Designing a minibinder for a tick erythroferrone-like protein

The target is an erythroferrone-like protein, or possibly one domain of it, from the hard ticks of the subfamily Rhipicephalinae. Its binding site centres on an exposed beta strand and the surrounding loops. Every structure and outcome here is a prediction from a structural model, and none has been verified by experiment.

Target sequence: MFRAPLSGLYLFFATAFATRPTSARALRKQLETSANDASLLVCVNARCQKNLSLRTTSEFSDGEYTMSLAVNGPLMLRAGQVVSLWFHNRTPYQITIHEGSQFSGFLVGL

Starting binder, 83 residues: DSKTENSYTLKSPYKYDGMDVVLTVNKESKNKYYVGIYLEDKDGKRELLENMLVLTPKDVDLDIDDVIEYAEEVFDEVVEELN

Predicted structure:
């Protein structure tokens, strides 16, 4: 669990590994204008706006069926705030998350 | 448009290619939500556009209303991109 026991600056680390099917189960070929990326986010009280979250984004390269995402950085938290991990799939594929549960954080200063 | 303790569904007032654009939010466990954004045809068949998996570490219970709030922001962006 990450609920901040004290107000202050915290450092967070999160990783996720994602795979897509090797056969094309893409939503629609006609939606080529859709985003083709996925993001890993660390959000405060489910607020994932850019000033309230850590985010990293990656895309599948042509011919690749896996991607890895790692996000780390500081968040200012007040005592009692909760941190959650979000994986946002904007690719046209059904994605499986294999190791997205690795998540840590610690207080570095007030 | 429907909501329970563990689920939420919203349809856009705008269609894309004759299909509904639909948001779902489902609490799958105390630590896990699944958010889906779909195109739904007249027969109710859904095609996935985007999804989000939301996890909390350990036994933290995240309120579905907080998940819905951000999910709706993402949904509005998707609908806008589809025109």
């Amino acid at each position: 669990m990450f609920r901040a026991p004290l107000s202050g600056l915290y450092l967070f680390f999160a990783t996720a590994f994602a795979t897509r099917p090797t056969s094309a189960r893409a939503l629609r070929k006609q939606l080529e204008t859709s985003a083709n990326d996925a993001s890993l986010l660390v959000c405060v009280n489910a607020r994932c706006q850019k000033n309230l979250s850590l985010r990293t984004t990656s895309e599948f390269s042509d011919g690749e069926y896996t991607m890895s995402l790692a996000v780390n950085g500081p968040l200012m938290l007040r005592a009692g705030q909760v941190v959650s991990l979000w994986f946002h799939n904007r690719t046209p594929y059904q994605i499986t998350i294999h190791e997205g549960s690795q998540f840590s954080g610690f207080l570095v200063g007030l | 448009d429907s909501k329970t303790e563990n689920s939420y569904t919203l349809k856009s007032p705008y269609k894309y290619d004759g299909m509904d654009v639909v948001l779902t939010v489902n609490k799958e466990s105390k630590n896990k939500y699944y958010v889906g954004i779909y195109l739904e045809d007249k027969d109710g068949k859904r095609e996935l556009l985007e999804n989000m998996l939301v996890l909390t570490p350990k036994d933290v219970d995240l309120d579905i209303d907080d998940v819905i709030e951000y999910a709706e922001e993402v949904f509005d962006e998707v609908v806008e991109e589809l025109n």

Binder residues 51, 53 and 55 pair through backbone hydrogen bonds with target Asn89, Phe87 and Leu85. A binder helix lies alongside, covering target Cys48 and Trp86. Each mutant is made from the best design so far, called the parent, and compared with it.

What does Asn51Ser/Pro57Ala do? Binder Asn51 bonds to and rests against target Asn89, while Pro57 lies on target Met1 and Phe2. Predicted affinity rises, and this mutant becomes the parent. Ser51 keeps the hydrogen bonds, Ala57 retains Met1, and binder Thr56 now reaches target Ser84. Smaller side chains may let the strand settle, though neither substitution is tested alone.

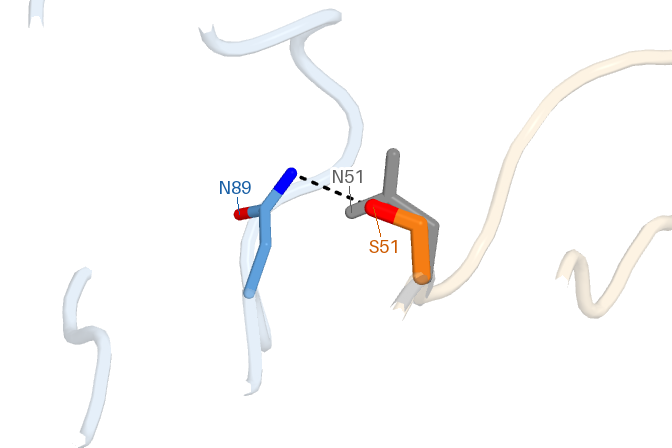
Asn51Ser beside target Asn89, with the old side chain gray, the new one orange and target residues blue. Throughout, dashed lines are the polar contacts of just the one model drawn; some don't hold up in repeat predictions, and the text doesn't count them.

How does Asp17Gln/Ala57Val/Val67Trp fare? Asp17 has no steady partner, Ala57 touches target Met1, and helix residue Val67 grazes target Ala46 and Trp86. Predicted affinity falls sharply. Trp67 presses on both residues and Val57 adds target Phe103, but binder Thr56, Val60 and Leu62 lose their former contacts. The added bulk may displace that loop.

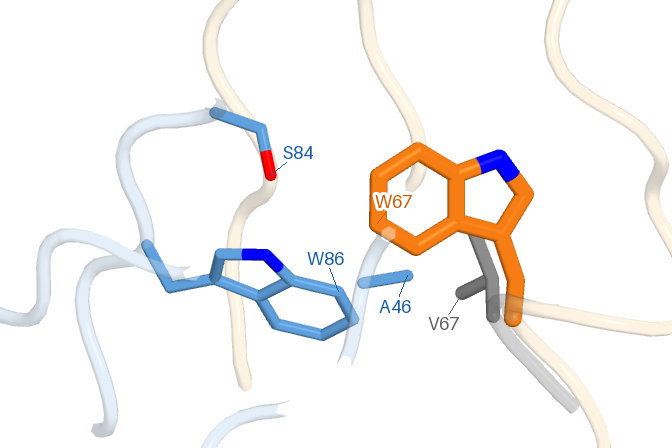
Val67Trp with target Ala46, Ser84 and Trp86.

What comes of Thr56Asp/Tyr70Phe? Thr56 sits against target Met1 and Ser84, and Tyr70 covers target Cys48 and Trp86. The pair is predicted to destabilize the complex greatly. Phe70 keeps those partners, while Asp56 leaves Ser84, bonds to the Met1 backbone and meets target Phe103. A charge beside greasy residues, or the missing hydroxyl at 70, could be costly.

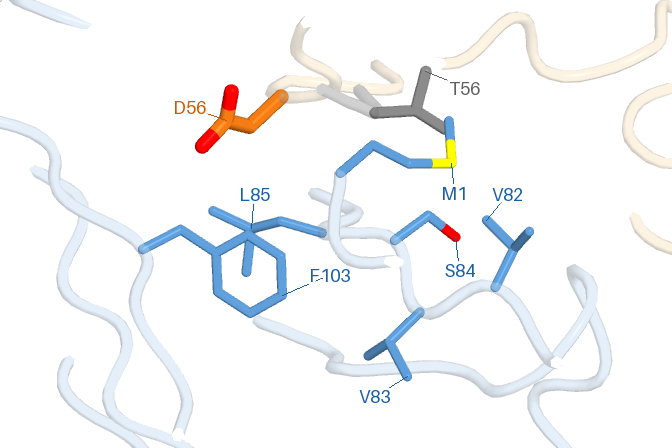
Thr56Asp with target Met1, Val82 to Leu85, and Phe103.

What about Asp17Leu/Leu48Pro/Glu50Leu? Asp17 makes no lasting contact, Leu48 skims the target's Thr91 to Gln94 loop, and Glu50 hydrogen-bonds to target His88 and lies against Arg90. By the model, this mutant is much less likely to bind. Pro48 meets target Leu27, and Leu50 keeps Arg90 but cannot bond to His88. That loss probably matters, and proline may distort the strand.

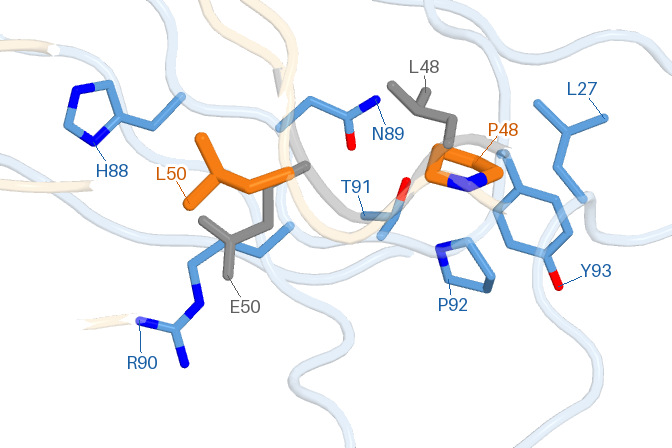
Glu50Leu and Leu48Pro with target Leu27 and His88 to Tyr93.

What happens with Glu50Thr/Tyr70His? These replace the binder's link to target His88 and Arg90 and its cover over Cys48 and Trp86. Predicted affinity is far lower. His70 keeps its partners, but Thr50 hardly reaches the target, and binder Glu73 loses its bond to target Gln49. Giving up the long acid beside Arg90 is a plausible cause.

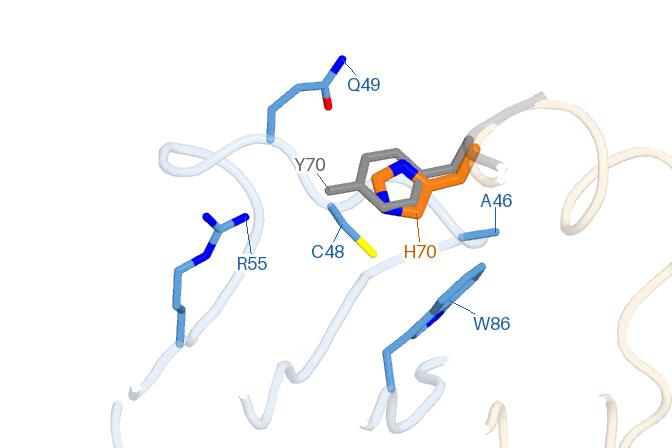
Tyr70His with target Ala46, Cys48, Gln49, Arg55 and Trp86.

How does Ser51Asp/Met52Ile compare? Ser51 bonds to target Asn89, and Met52 lies across target Trp86 and His88. The change is expected to hurt. Both new residues preserve these contacts, although binder Glu73 lets go of target Gln49. Aspartate's weak preference for strands may contribute, but the contacts give no clear explanation.

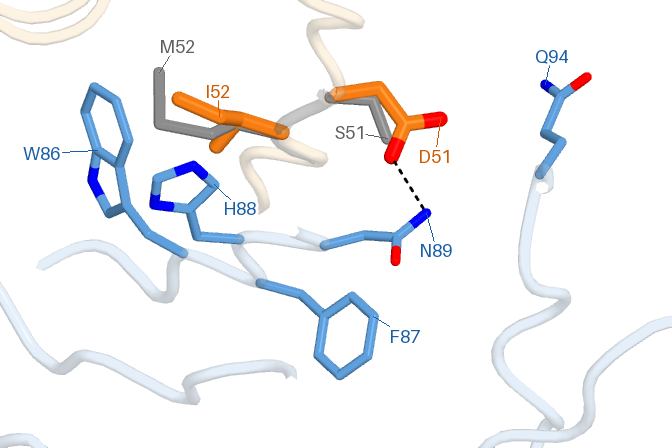
Ser51Asp and Met52Ile with target Trp86 to Asn89 and Gln94.

And Met52Ile/Leu53Thr? Met52 rests on target Trp86 and His88, while Leu53 pairs with target Phe87 and touches Ile97. Predicted affinity falls. Ile52 holds its partners and Thr53 keeps the backbone bond, but the Ile97 contact disappears. Threonine is probably too short and polar for this hydrophobic patch.

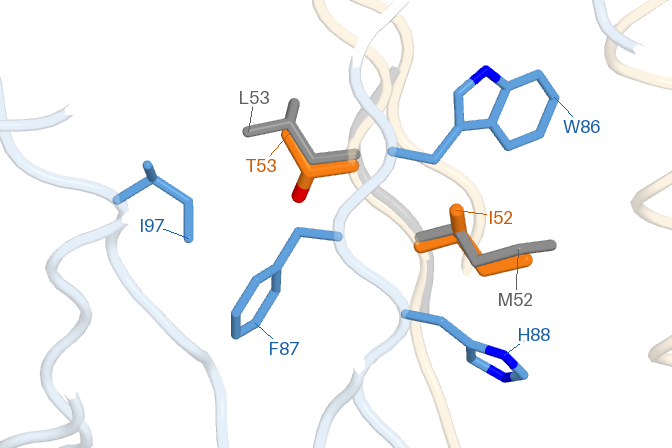
Met52Ile and Leu53Thr with target Trp86, Phe87, His88 and Ile97.

What is the effect of Leu49Ser/Ala57Ile? Leu49 brushes target Arg90 to Pro92, and Ala57 sits on target Met1. The model makes this mutant less likely to bind. Ser49 stays peripheral, Ile57 trades Met1 for target Phe2 and Phe103, and binder Asp17 gains a salt bridge to target Lys29. Binder Thr56 and Leu62 lose contacts, suggesting that bulk at 57 shifts the loop.

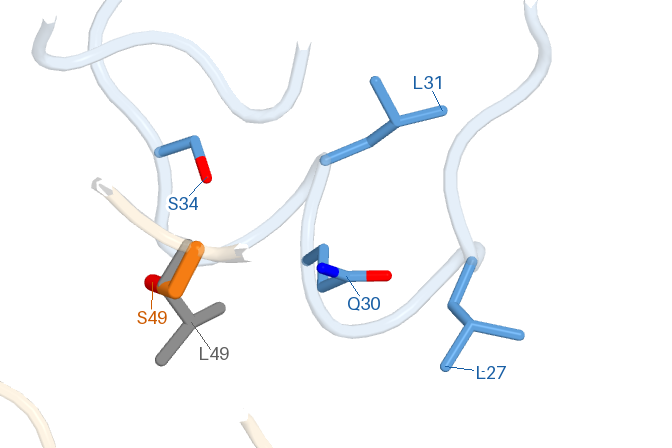
Leu49Ser with target Leu27, Gln30, Leu31 and Ser34.

Where does Met52Ile/Thr56Ala/Tyr70Glu lead? Met52 and Tyr70 share target Trp86 and touch His88 and Cys48 respectively, while Thr56 meets target Met1 and Ser84. Predicted affinity is higher, and all three substitutions pass into the new parent. Ile52 and Glu70 keep the old partners, and Ala56 only grazes the target. Isoleucine suits strands, and glutamate may complement nearby target Arg55, though no salt bridge appears and the credit cannot be divided.

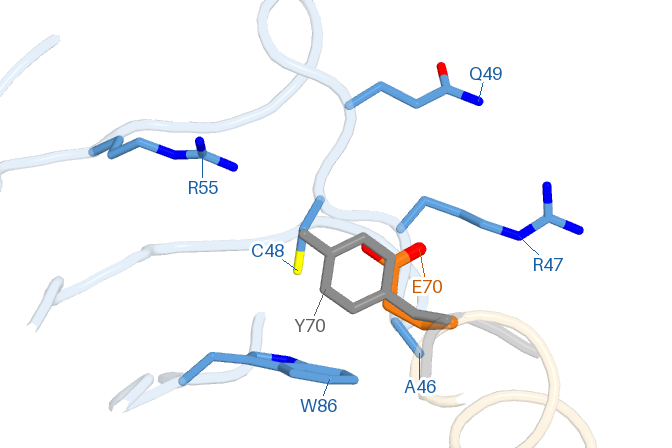
Tyr70Glu with target Ala46 to Gln49, Arg55 and Trp86.

What does Ser51Lys/Ala57Leu bring? Ser51 bonds to target Asn89 at one end of the paired strand, and Ala57 touches target Met1 beyond the other. Predicted affinity drops steeply. The model cannot place the binder reliably, so new contacts are unknown. Either longer side chain might crowd its end of the interface.

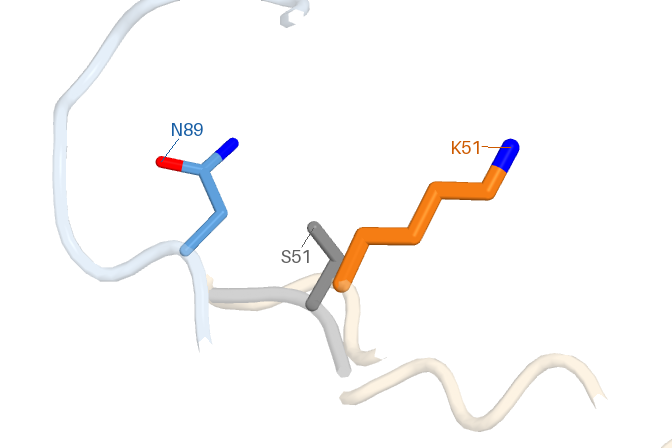
Ser51Lys with target Asn89.

How does Ser51Pro/Val54Lys turn out? Ser51 pairs with target Asn89, and Val54 leans on target Trp86. This is expected to hurt badly, and no trustworthy bound arrangement emerges. Proline lacks the backbone hydrogen that strand pairing uses, and lysine puts a charge where a compact hydrophobic group sat. Either could be responsible.

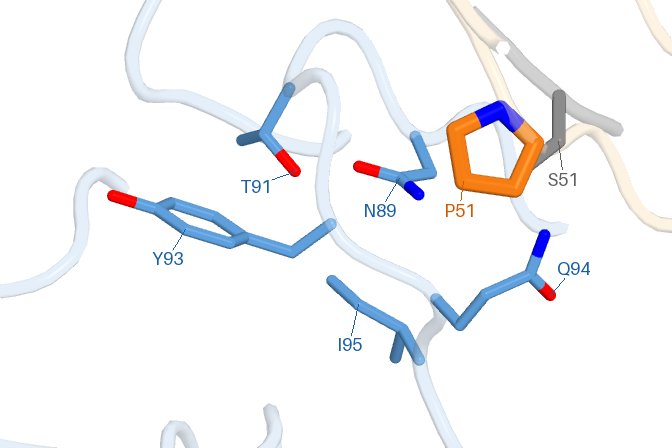
Ser51Pro laid onto the parent's pose, with target Asn89, Thr91, Tyr93, Gln94 and Ile95.

What follows from Glu50Ser/Ala57Pro? Glu50 engages target His88 and Arg90, and Ala57 contacts target Met1. The mutant is predicted to destabilize the complex. Ser50 bonds to His88 and the target's Asn89 backbone but leaves Arg90, which forms a salt bridge with binder Glu81. Pro57 adds target Phe2 and Val82. The contacts do not explain the decline, though both substitutions undo residues shared by the two improved designs.

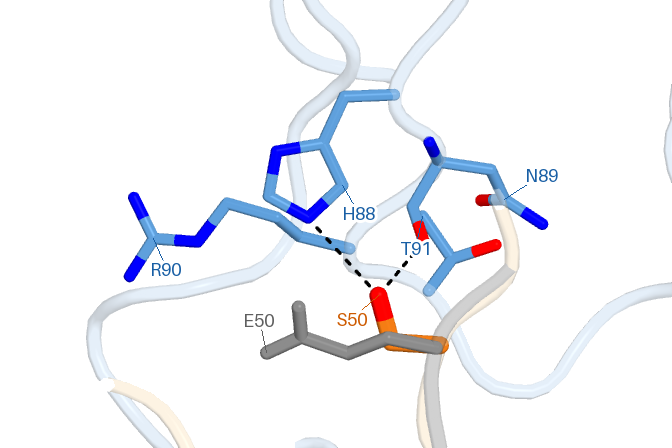
Glu50Ser with target His88, Asn89, Arg90 and Thr91.

What about Met19Ala/Glu70Trp? Met19 has no stable contact with the target, while Glu70 lies on target Cys48 and Trp86. Predicted affinity is lower. Trp70 keeps both and adds target Gln49, so more contact is not enough. Losing the acid near target Arg55 may matter, as may any support Met19 gives the binder's fold.

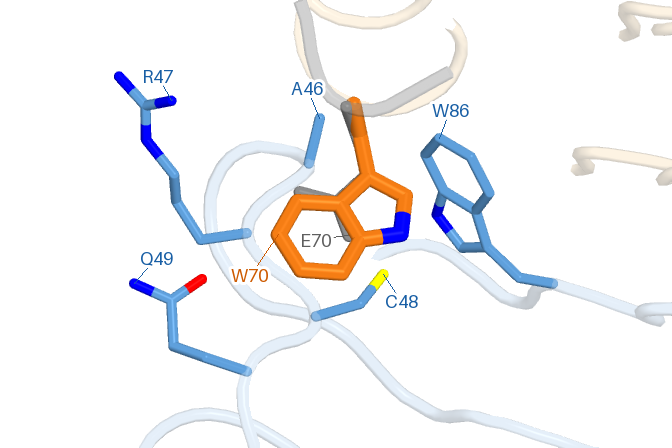
Glu70Trp with target Ala46 to Gln49 and Trp86.

How does Glu47Val/Leu53Ile/Ala56Tyr do? Glu47 touches target Leu27, Leu53 pairs with target Phe87, and Ala56 skims target Met1, Val83 and Ser84. Predicted affinity hardly moves, so the parent stays. Val47 leaves Leu27, Ile53 keeps the pairing and reaches target Ile97, and Tyr56 makes only glancing contact. These positions seem tolerant, unless gains and losses cancel.

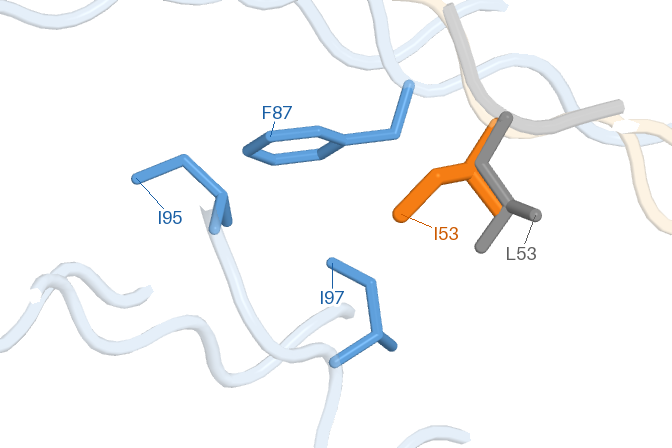
Leu53Ile with target Phe87, Ile95 and Ile97.

And Tyr16Ala/Ala56Leu? In the parent, Tyr16 has no steady partner and Ala56 only brushes the target. The mutant is about as likely to bind, by the model, and is not kept. Leu56 settles on target Ser84 and binder Leu62 regains target Ala46, but these peripheral contacts apparently add little.

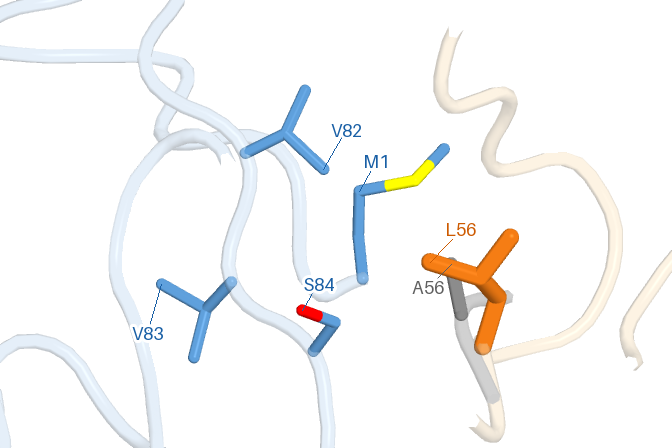
Ala56Leu with target Met1, Val82, Val83 and Ser84.

What does Glu40Gln/Val54Ile do? Glu40 has no regular contact with the target, and Val54 rests on target Trp86. Predicted affinity is essentially unchanged, and the parent remains. Ile54 makes the same contact, as seems reasonable for a similar branched hydrophobic residue.

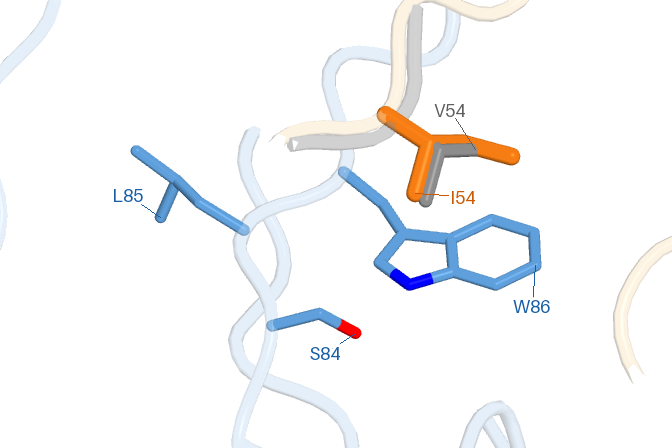
Val54Ile with target Ser84, Leu85 and Trp86.

What comes of Leu53Ile/Glu70Arg/Glu81Tyr? Leu53 pairs with target Phe87, Glu70 covers target Cys48 and Trp86, and Glu81 grazes target Arg90. Predicted affinity falls. Ile53 keeps the pairing and Tyr81 finds target Ser34, while Arg70 loses Cys48 and approaches target Arg55. Repulsion between the arginines is a likely cause, since Ile53 was tolerated earlier.

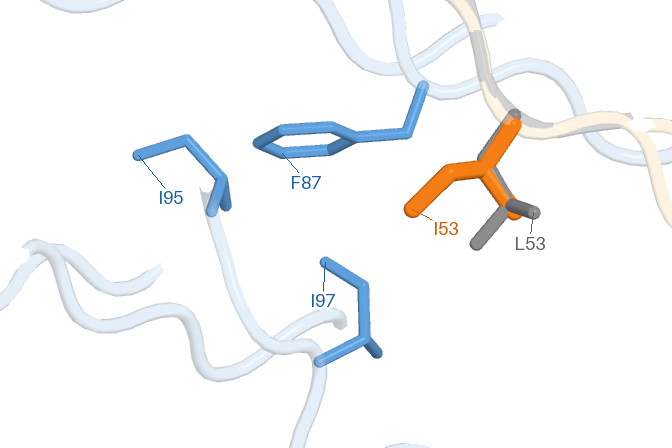
Leu53Ile with target Phe87, Ile95 and Ile97.

How does Asp1Ser/Ala56His fare? Asp1 has no steady partner, and Ala56 lightly touches target Met1, Val83 and Ser84. The pair is predicted to stabilize the complex, giving a new parent. Ser1 makes no lasting contact and His56 still only grazes the same residues, but binder Val60 now meets target Arg3 and Val74 meets target His88. Any benefit seems indirect, since the substituted residues' contacts do not explain it.

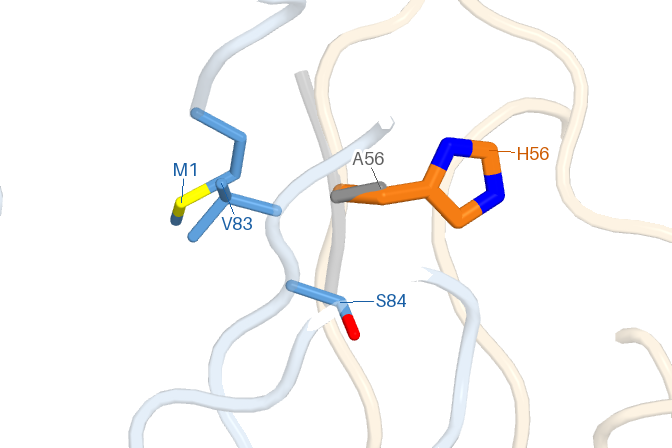
Ala56His with target Met1, Val83 and Ser84.

What happens with Lys27Arg/Leu48Gln/Asp61Glu? Binder Lys27 has no steady partner, Leu48 lies on target Pro92 and Gln94, and Asp61 skims target Arg3 and Val82. Predicted affinity stays about level, so the parent is retained. Gln48 bonds to the backbone of target Tyr93, perhaps offsetting the lost packing, while binder Val74 leaves target His88.

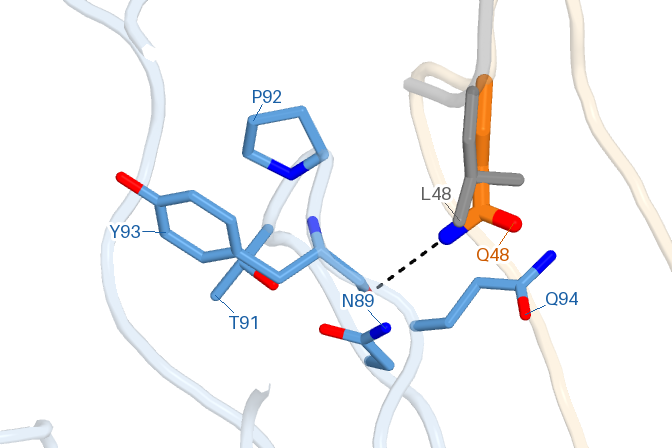
Leu48Gln with target Asn89 and Thr91 to Gln94.

The best design overall is the Asp1Ser/Ala56His mutant, which differs from the start by Asp1Ser/Asn51Ser/Met52Ile/Thr56His/Pro57Ala/Tyr70Glu. Its predicted affinity is far higher than the starting binder's, and the model is confident of its interface.

Its sequence: SSKTENSYTLKSPYKYDGMDVVLTVNKESKNKYYVGIYLEDKDGKRELLESILVLHAKDVDLDIDDVIEEAEEVFDEVVEELN

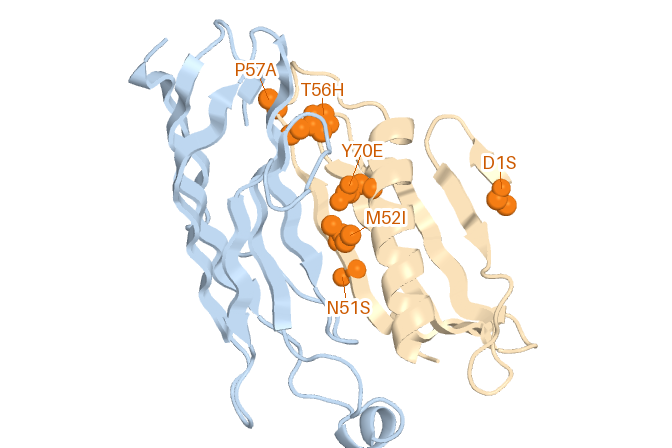
The whole final complex, with the target pale blue, the binder pale orange and side chains that differ from the start as orange spheres.

The predictions favor a binder strand whose positions 51, 53 and 55 pair with target Asn89, Phe87 and Leu85. They favor serine at 51 and hydrophobic side chains at 52 and 54 over target Trp86, and at 53 toward target Ile97. Glu50 suits target His88 and Arg90, alanine at 57 suits target Met1, and the helix does well with Glu70 over target Cys48 and Trp86 and Val74 against His88. Positions 48 and 56 allow more variety.

The predictions argue against proline in the strand, charge at 51, 54 or 56, threonine at 53, replacing Glu50, bulk at 57 or 67, and tryptophan or arginine at 70. Because every mutant combines substitutions, each of these preferences is an inference.